Side-chain changes in a nanobody directed at an SH3 domain-containing protein

A tryptophan, with a histidine two positions along the same strand, marks the binding site on this target, an SH3 domain-containing protein from the DPANN archaea. The sequence shown may be one domain of that protein. All structures and binding outcomes below are computed predictions, with no affinity measurements behind them.

Target: MKLREIVLGESDERKRETILNYTGRQVILKDEHYEWCHGTLQGEEEGYMDSYMLKIEDAIRERRLYYHDLQQLLIIRSK

Starting nanobody: QVQLVESGGGLVQAGGSLRLSCAASGSISDDYSMGWYRQAPGKQRDFLAVIITEGLTSYADSVKGRFTISRDNAKNTAYLQMNSLKVEDTAVYYCAAEPLEDFGLVYWGQGTQVTVSS

Backbone model:
């Protein structure tokens, strides 16, 4: 099994365009605090003041992450 | 089909150390992340640490610098080394295996009690 880094653009719009292609897949995301989260990408939802948040479901909860906080996206290559 | 069994819990004095183990009944090395969680009475289960692959780890702020997660893929076992234990670390500790590939089940252990006395 190999992890593949998916290059993210710098703007929220570019990150959004890239990340949402992986909706329904297992993703590994690094946030602005160097924390890794792993889970199934559920899509996005509207947050405060028309901002958008990415939704990720893990073992105990659904997490919500703002695009501007995201540093890195890794995905698992299928066999 | 995967069963997880935690061990290594017990009673320890504040400032002491404990090493928890989580043994899996099947191969989980490359297909799962391994995580440690805890739940104190009356509280929700809290995230502590995860190891996704060797070198790809994350910790809750409350345990950074004190706890270390590791795994031995040959033994199908994950570990949590807990140092500088405090009374507030008293809880039931759970391990979990989450699939890294799409469409898998999350597996949980039964939990092991850790009690830290002053």
């Amino acid at each position: 099994m190999k992890l593949r880094e998916i290059v993210l653009g710098e703007s929220d719009e570019r990150k959004r365009e890239t990340i949402l292609n992986y909706t329904g897949r297992q993703v590994i995301l690094k946030d602005e605090h160097y924390e890794w989260c792993h889970g199934t990408l559920q899509g996005e939802e509207e947050g405060y003041m028309d901002s958008y948040m990415l939704k990720i479901e893990d073992a105990i909860r659904e997490r919500r992450l703002y695009y501007h906080d995201l540093q890195q996206l890794l995905i698992i290559r299928s066999k | 089909q995967v069963q997880l069994v935690e061990s290594g819990g017990g009673l320890v004095q504040a400032g002491g150390s404990l090493r928890l183990s989580c043994a899996a009944s099947g191969s989980i090395s490359d297909d799962y992340s391994m995580g440690w969680y805890r739940q104190a009475p009356g509280k929700q289960r809290d995230f502590l640490a995860v190891i996704i692959t060797e070198g790809l780890t994350s910790y809750a702020d409350s345990v950074k610098g004190r706890f270390t997660i590791s795994r031995d893929n040959a033994k199908n076992t994950a570990y949590l080394q807990m140092n500088s234990l405090k009374v507030e670390d008293t809880a039931v500790y759970y391990c979990a295996a989450e699939p890294l590939e799409d469409f898998g089940l999350v597996y949980w252990g039964q939990g092991t009690q850790v009690t830290v006395s002053s």

Residues are numbered sequentially along each chain, not by an antibody scheme. Mutations are always in the binder, and each variant is built on and compared with the best design so far, initially the starting nanobody.

The first variant combines L100V, D102Y and V106Y in CDR3. L100 rests on target M1, H38 and I76, and V106 on target A59, while D102 forms a salt bridge with target R25 and a hydrogen bond to the Q26 backbone. The variant ranks lower, and no reliable bound structure emerges. Lost polar contacts or altered packing could be responsible.

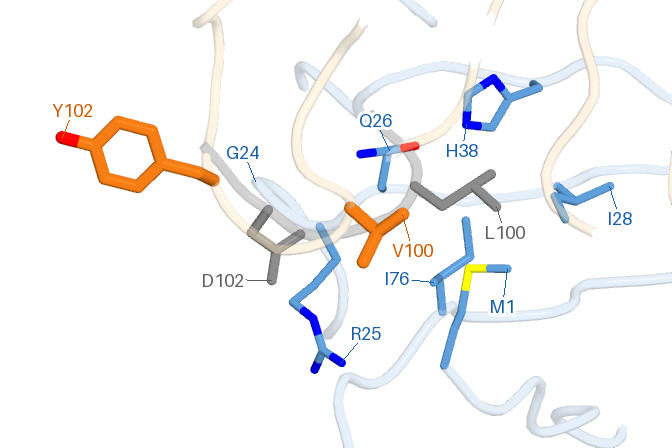
L100V and D102Y near target M1, R25, Q26, H38 and I76, with old side chains in gray, new ones in orange and target residues in blue. Each close-up shows one of several predicted models, with close polar atoms joined by dashes; the text goes by what most predictions agree on, which may be fewer bonds.

In CDR2, S58E replaces a serine that hydrogen-bonds to target E35 and the W36 backbone. Predicted binding is essentially unchanged, and the serine stays. The glutamate lies against W36 and forms salt bridges with target R61 and R63, while the backbone of binder P99 gains a hydrogen bond to target Q26. The new interactions may simply offset the lost ones.

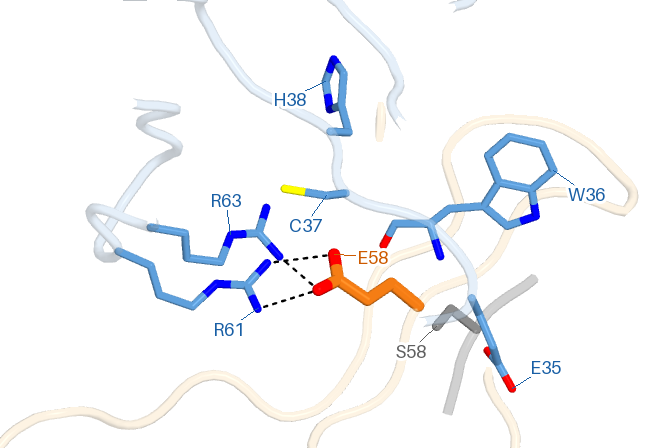
S58E with target E35, W36, R61 and R63.

D102Y alone exchanges the aspartate that holds target R25 and the Q26 backbone for a large, neutral ring. It is predicted to weaken binding, and the complex cannot be modelled with confidence. This mutation is therefore harmful without its earlier companions, probably because tyrosine cannot reproduce the contacts of a compact carboxylate.

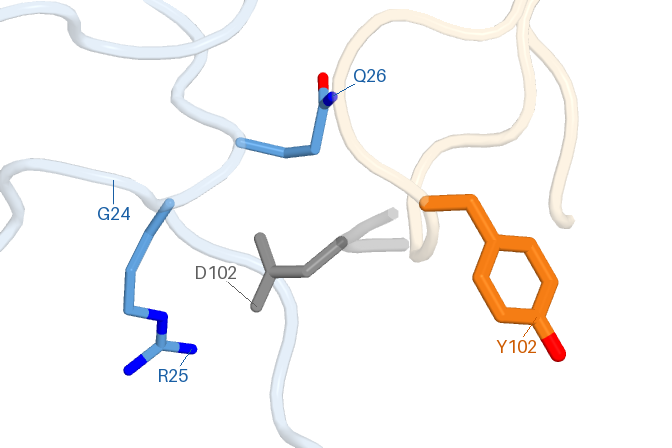
D102Y laid onto the earlier design's pose, beside target G24, R25 and Q26.

Another variant joins S33A, V50Y and L100F. S33 in CDR1 hydrogen-bonds to target H38, V50 in CDR2 has no consistent contact, and L100 meets target M1, H38 and I76. The result is expected to be a weaker binder, with no dependable placement on the target. Removing a hydroxyl while adding two rings may disturb the fit around H38, but the effects cannot be separated.

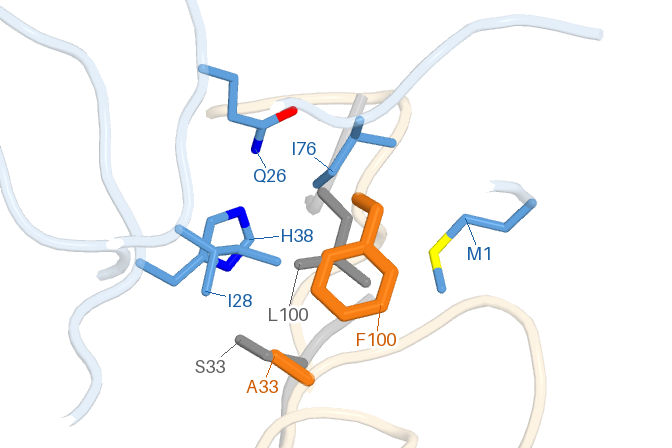
L100F and S33A with target M1, Q26, I28, H38 and I76.

L56V, T57V and S58P rewrite the stretch of CDR2 facing target W36. L56 lies against the tryptophan, T57 grazes it, and S58 hydrogen-bonds to its backbone and to target E35. This variant ranks lower, and its binding geometry is uncertain. Proline lacks a hydrogen-bond donor and constrains the backbone, which could contribute, as could the shorter side chain at 56.

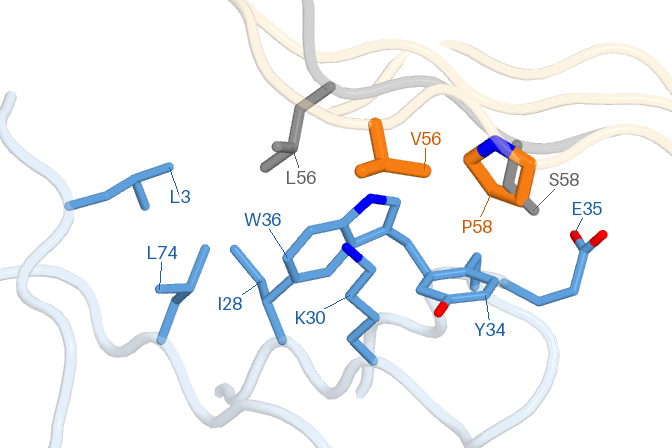
S58P and L56V laid onto the earlier design's pose, near target I28, E35, W36 and L74.

D102T puts a small, neutral, polar residue in place of the aspartate that engages target R25 and Q26. It is predicted to weaken binding and yields no trustworthy complex. As both threonine and tyrosine fall short, a hydroxyl appears to be a poor substitute for the carboxylate.

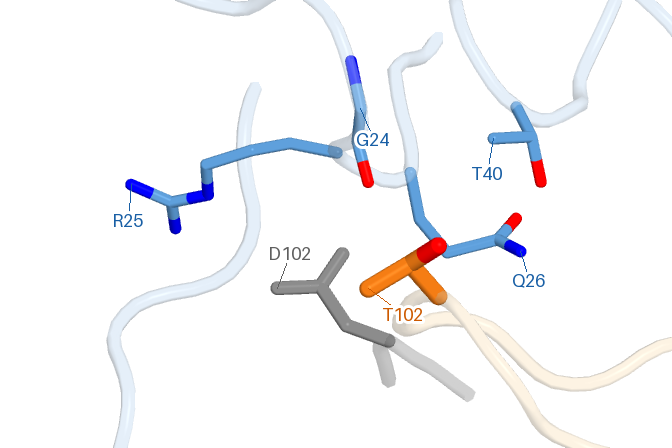
D102T laid onto the earlier design's pose, with target R25, Q26 and T40.

G104R adds a long, positive side chain at a CDR3 glycine that has no lasting target contact. The variant ranks far higher and becomes the best design so far. The arginine only brushes target A59, so its own contacts do not explain the gain. Elsewhere, binder E98 now meets target I60, and binder F103 lies against target D58 and forms a backbone-to-backbone hydrogen bond with A59, while binder L100 leaves target H38. Replacing the flexible glycine may favor a loop shape that fits the site better.

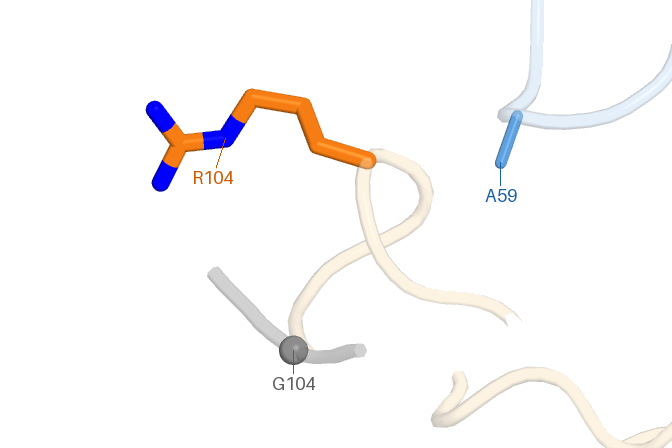
G104R beside target A59, with the old binder laid onto the new pose.

With R104 in place, Y59H, L100D and L105G are introduced together. Y59 in CDR2 makes a backbone hydrogen bond to target E35, L100 contacts target M1, and L105 skims target A59. The combination is expected to be a much weaker binder, and no convincing pose is found. A charge against hydrophobic M1 and a looser CDR3 are both plausible causes, though neither is tested alone.

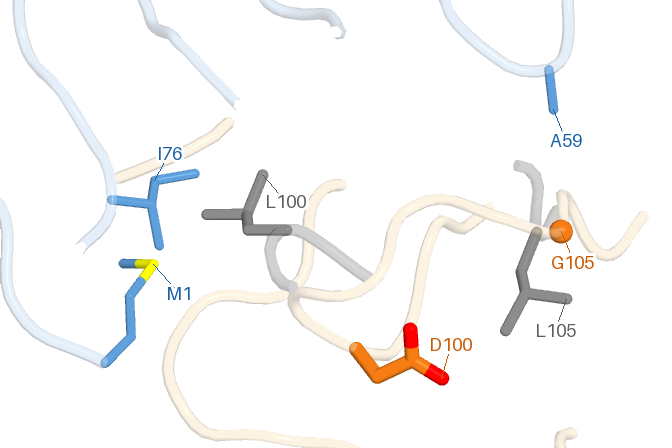
L100D and L105G laid onto the earlier design's pose, with target M1, A59 and I76.

T53W enlarges a CDR2 residue that sits against target M1 and L3. The ranking hardly moves, and the mutation is not kept. Tryptophan touches the same residues as threonine, suggesting that this edge of the site has room for bulk but offers little in return.

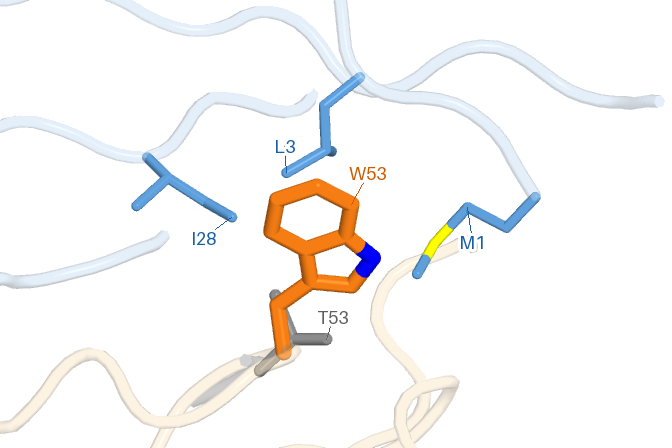
T53W with target M1, L3 and I28.

L100Y, E101S and L105K alter CDR3, where L100 rests on target M1 and E101 and L105 make only glancing contact with target Q26 and A59, respectively. The set is predicted to strengthen binding, and all three mutations are carried forward. Y100 reaches target I76 as well as M1, S101 still grazes Q26, and K105 has no persistent contact. Binder V50 gains contact with target H38, binder D102 hydrogen-bonds to target T40, and the backbone of binder F103 bonds to Q26. Binder F47 leaves target R61, and binder E98 moves away from the like-charged target D58. Broader packing and reduced repulsion may both help, but no single mutation can be credited.

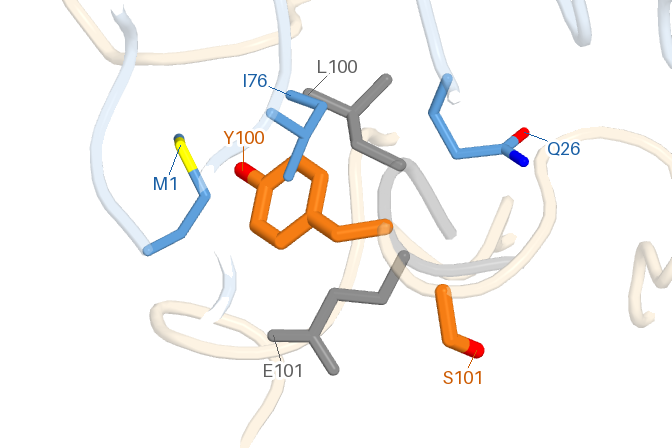
L100Y and E101S with target M1, Q26 and I76.

V106A trims a CDR3 valine that presses on target A59. This variant ranks higher and takes over as the best design so far. The alanine makes only marginal contact with A59, and nothing new forms to account for the gain. A smaller side chain may relieve crowding, which would be consistent with the lower rank of the variant containing V106Y.

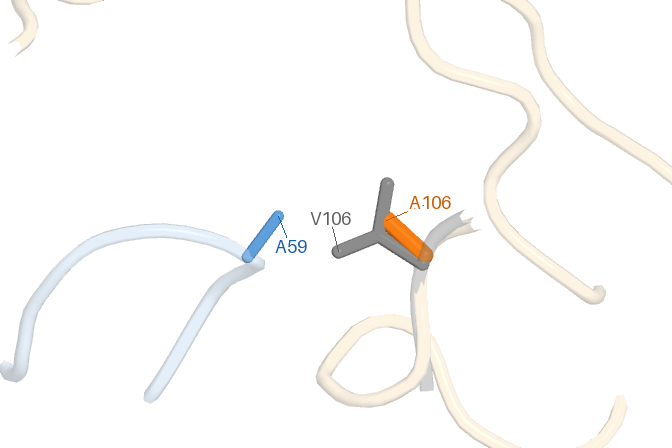
V106A beside target A59.

E98T shortens and neutralizes a CDR3 glutamate that now hydrogen-bonds to target H38 and lies against A59. It is predicted to weaken binding sharply, leaving no well-defined complex. Threonine probably lacks both the reach and the strong acceptor group needed to engage the histidine.

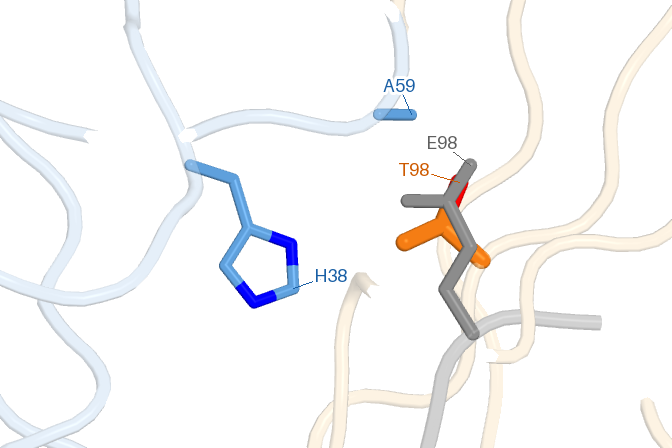
E98T with target H38 and A59.

M34V changes a CDR1 residue that makes no regular contact with the target. The variant ranks about level, so methionine is retained. Valine likewise stays clear of the interface, which probably explains the lack of effect.

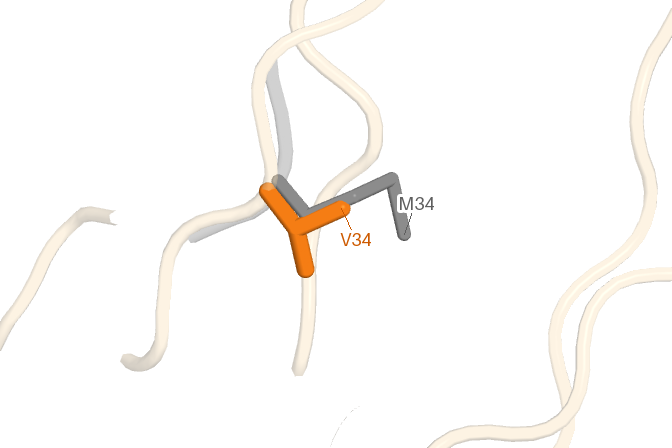
Close-up of M34V, with no target residue near enough to be drawn.

L56V, this time alone, shortens the CDR2 leucine lying on target W36. The variant is expected to be a weaker binder. Valine still touches W36, but binder R104 loses its hydrogen bond to target T40 and picks up contact with D58, while the backbone of binder S101 bonds to target Q26. The shorter side chain may cover the tryptophan less well and let the binder shift, and it may also have contributed to the earlier CDR2 result.

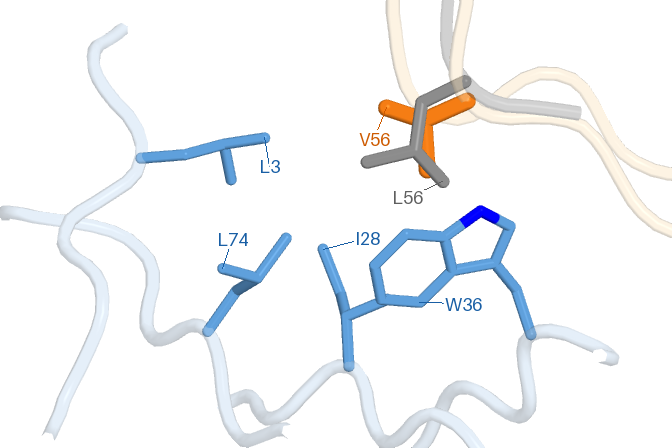
L56V with target L3, I28, W36 and L74.

S29N and D30S in CDR1 are combined with G55S in CDR2. Of the original residues, only D30 reaches the target, lightly touching M1. Predicted binding stays about the same, and the set is not adopted. S30 still grazes M1, and N29 and S55 form no stable contacts. Binder T53 loses contact with M1 and binder K64 loses its salt bridge to target E35, suggesting that these interactions matter relatively little.

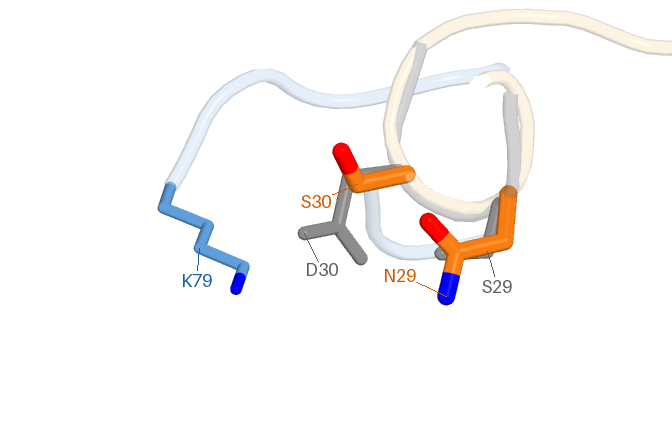
D30S and S29N with target K79.

D102E keeps the charge but adds a methylene to the aspartate, which in this design hydrogen-bonds to target T40. The variant ranks far lower, and its position on the target is unresolved. Together with the tyrosine and threonine results, this suggests that the position needs a carboxylate at aspartate's particular reach.

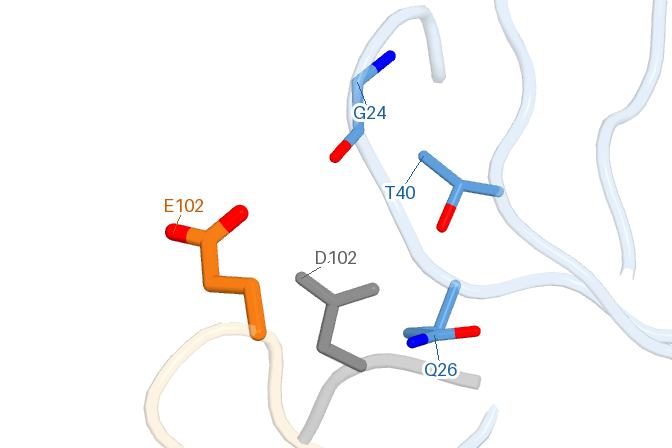
D102E with target G24, Q26 and T40.

R104H replaces an arginine that by now hydrogen-bonds to target T40 and lies along T40 and E57. The mutation is predicted to weaken binding greatly. Histidine keeps the hydrogen bond and the E57 contact but no longer packs against T40. Binder V50 also loses target H38, and the hydrogen bonds from binder D102 to T40 and from the binder F103 backbone to target Q26 disappear. Arginine's length and positive charge may help hold the whole loop in place beside the acidic E57.

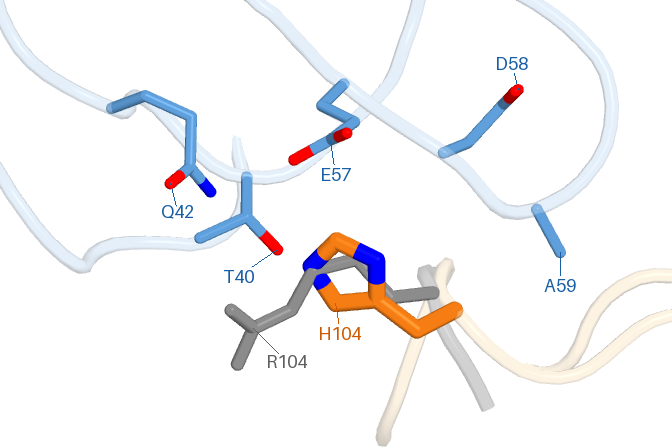
R104H with target T40, Q42, E57, D58 and A59.

The best design overall carries L100Y, E101S, G104R, L105K and V106A, all in CDR3. It ranks far higher than the starting nanobody, and its interface is predicted with confidence.

Final nanobody: QVQLVESGGGLVQAGGSLRLSCAASGSISDDYSMGWYRQAPGKQRDFLAVIITEGLTSYADSVKGRFTISRDNAKNTAYLQMNSLKVEDTAVYYCAAEPYSDFRKAYWGQGTQVTVSS

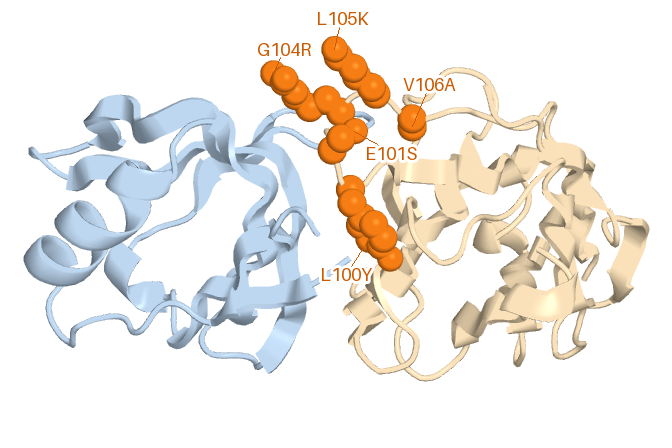
The final complex, with the target in pale blue, the binder in pale orange and the side chains that differ from the start as orange spheres.

Against this target, the predictions favor a binder whose CDR3 combines precise polar contacts with aromatic packing. Glutamate at 98 engages target H38, aspartate at 102 bonds to target T40, and arginine at 104 spans T40 and E57. Binder F103 covers target Q26, H38, G39 and I76, although it was never varied. Tyrosine at 100 covers target M1 and I76, with support only as part of a combination, and a small alanine is preferred at 106.

Outside CDR3, the predictions favor leucine at 56 over target W36, with serine or glutamate acceptable at 58. Binder V50 and I52 meet target H38, and framework residues Y37, R45 and W108 gather around target I60. Binder positions 29, 30, 34, 53 and 55 appear tolerant of the changes tried. The models argue against shortening residues 56 or 98, placing glycine or histidine at 104, and replacing D102, even with glutamate.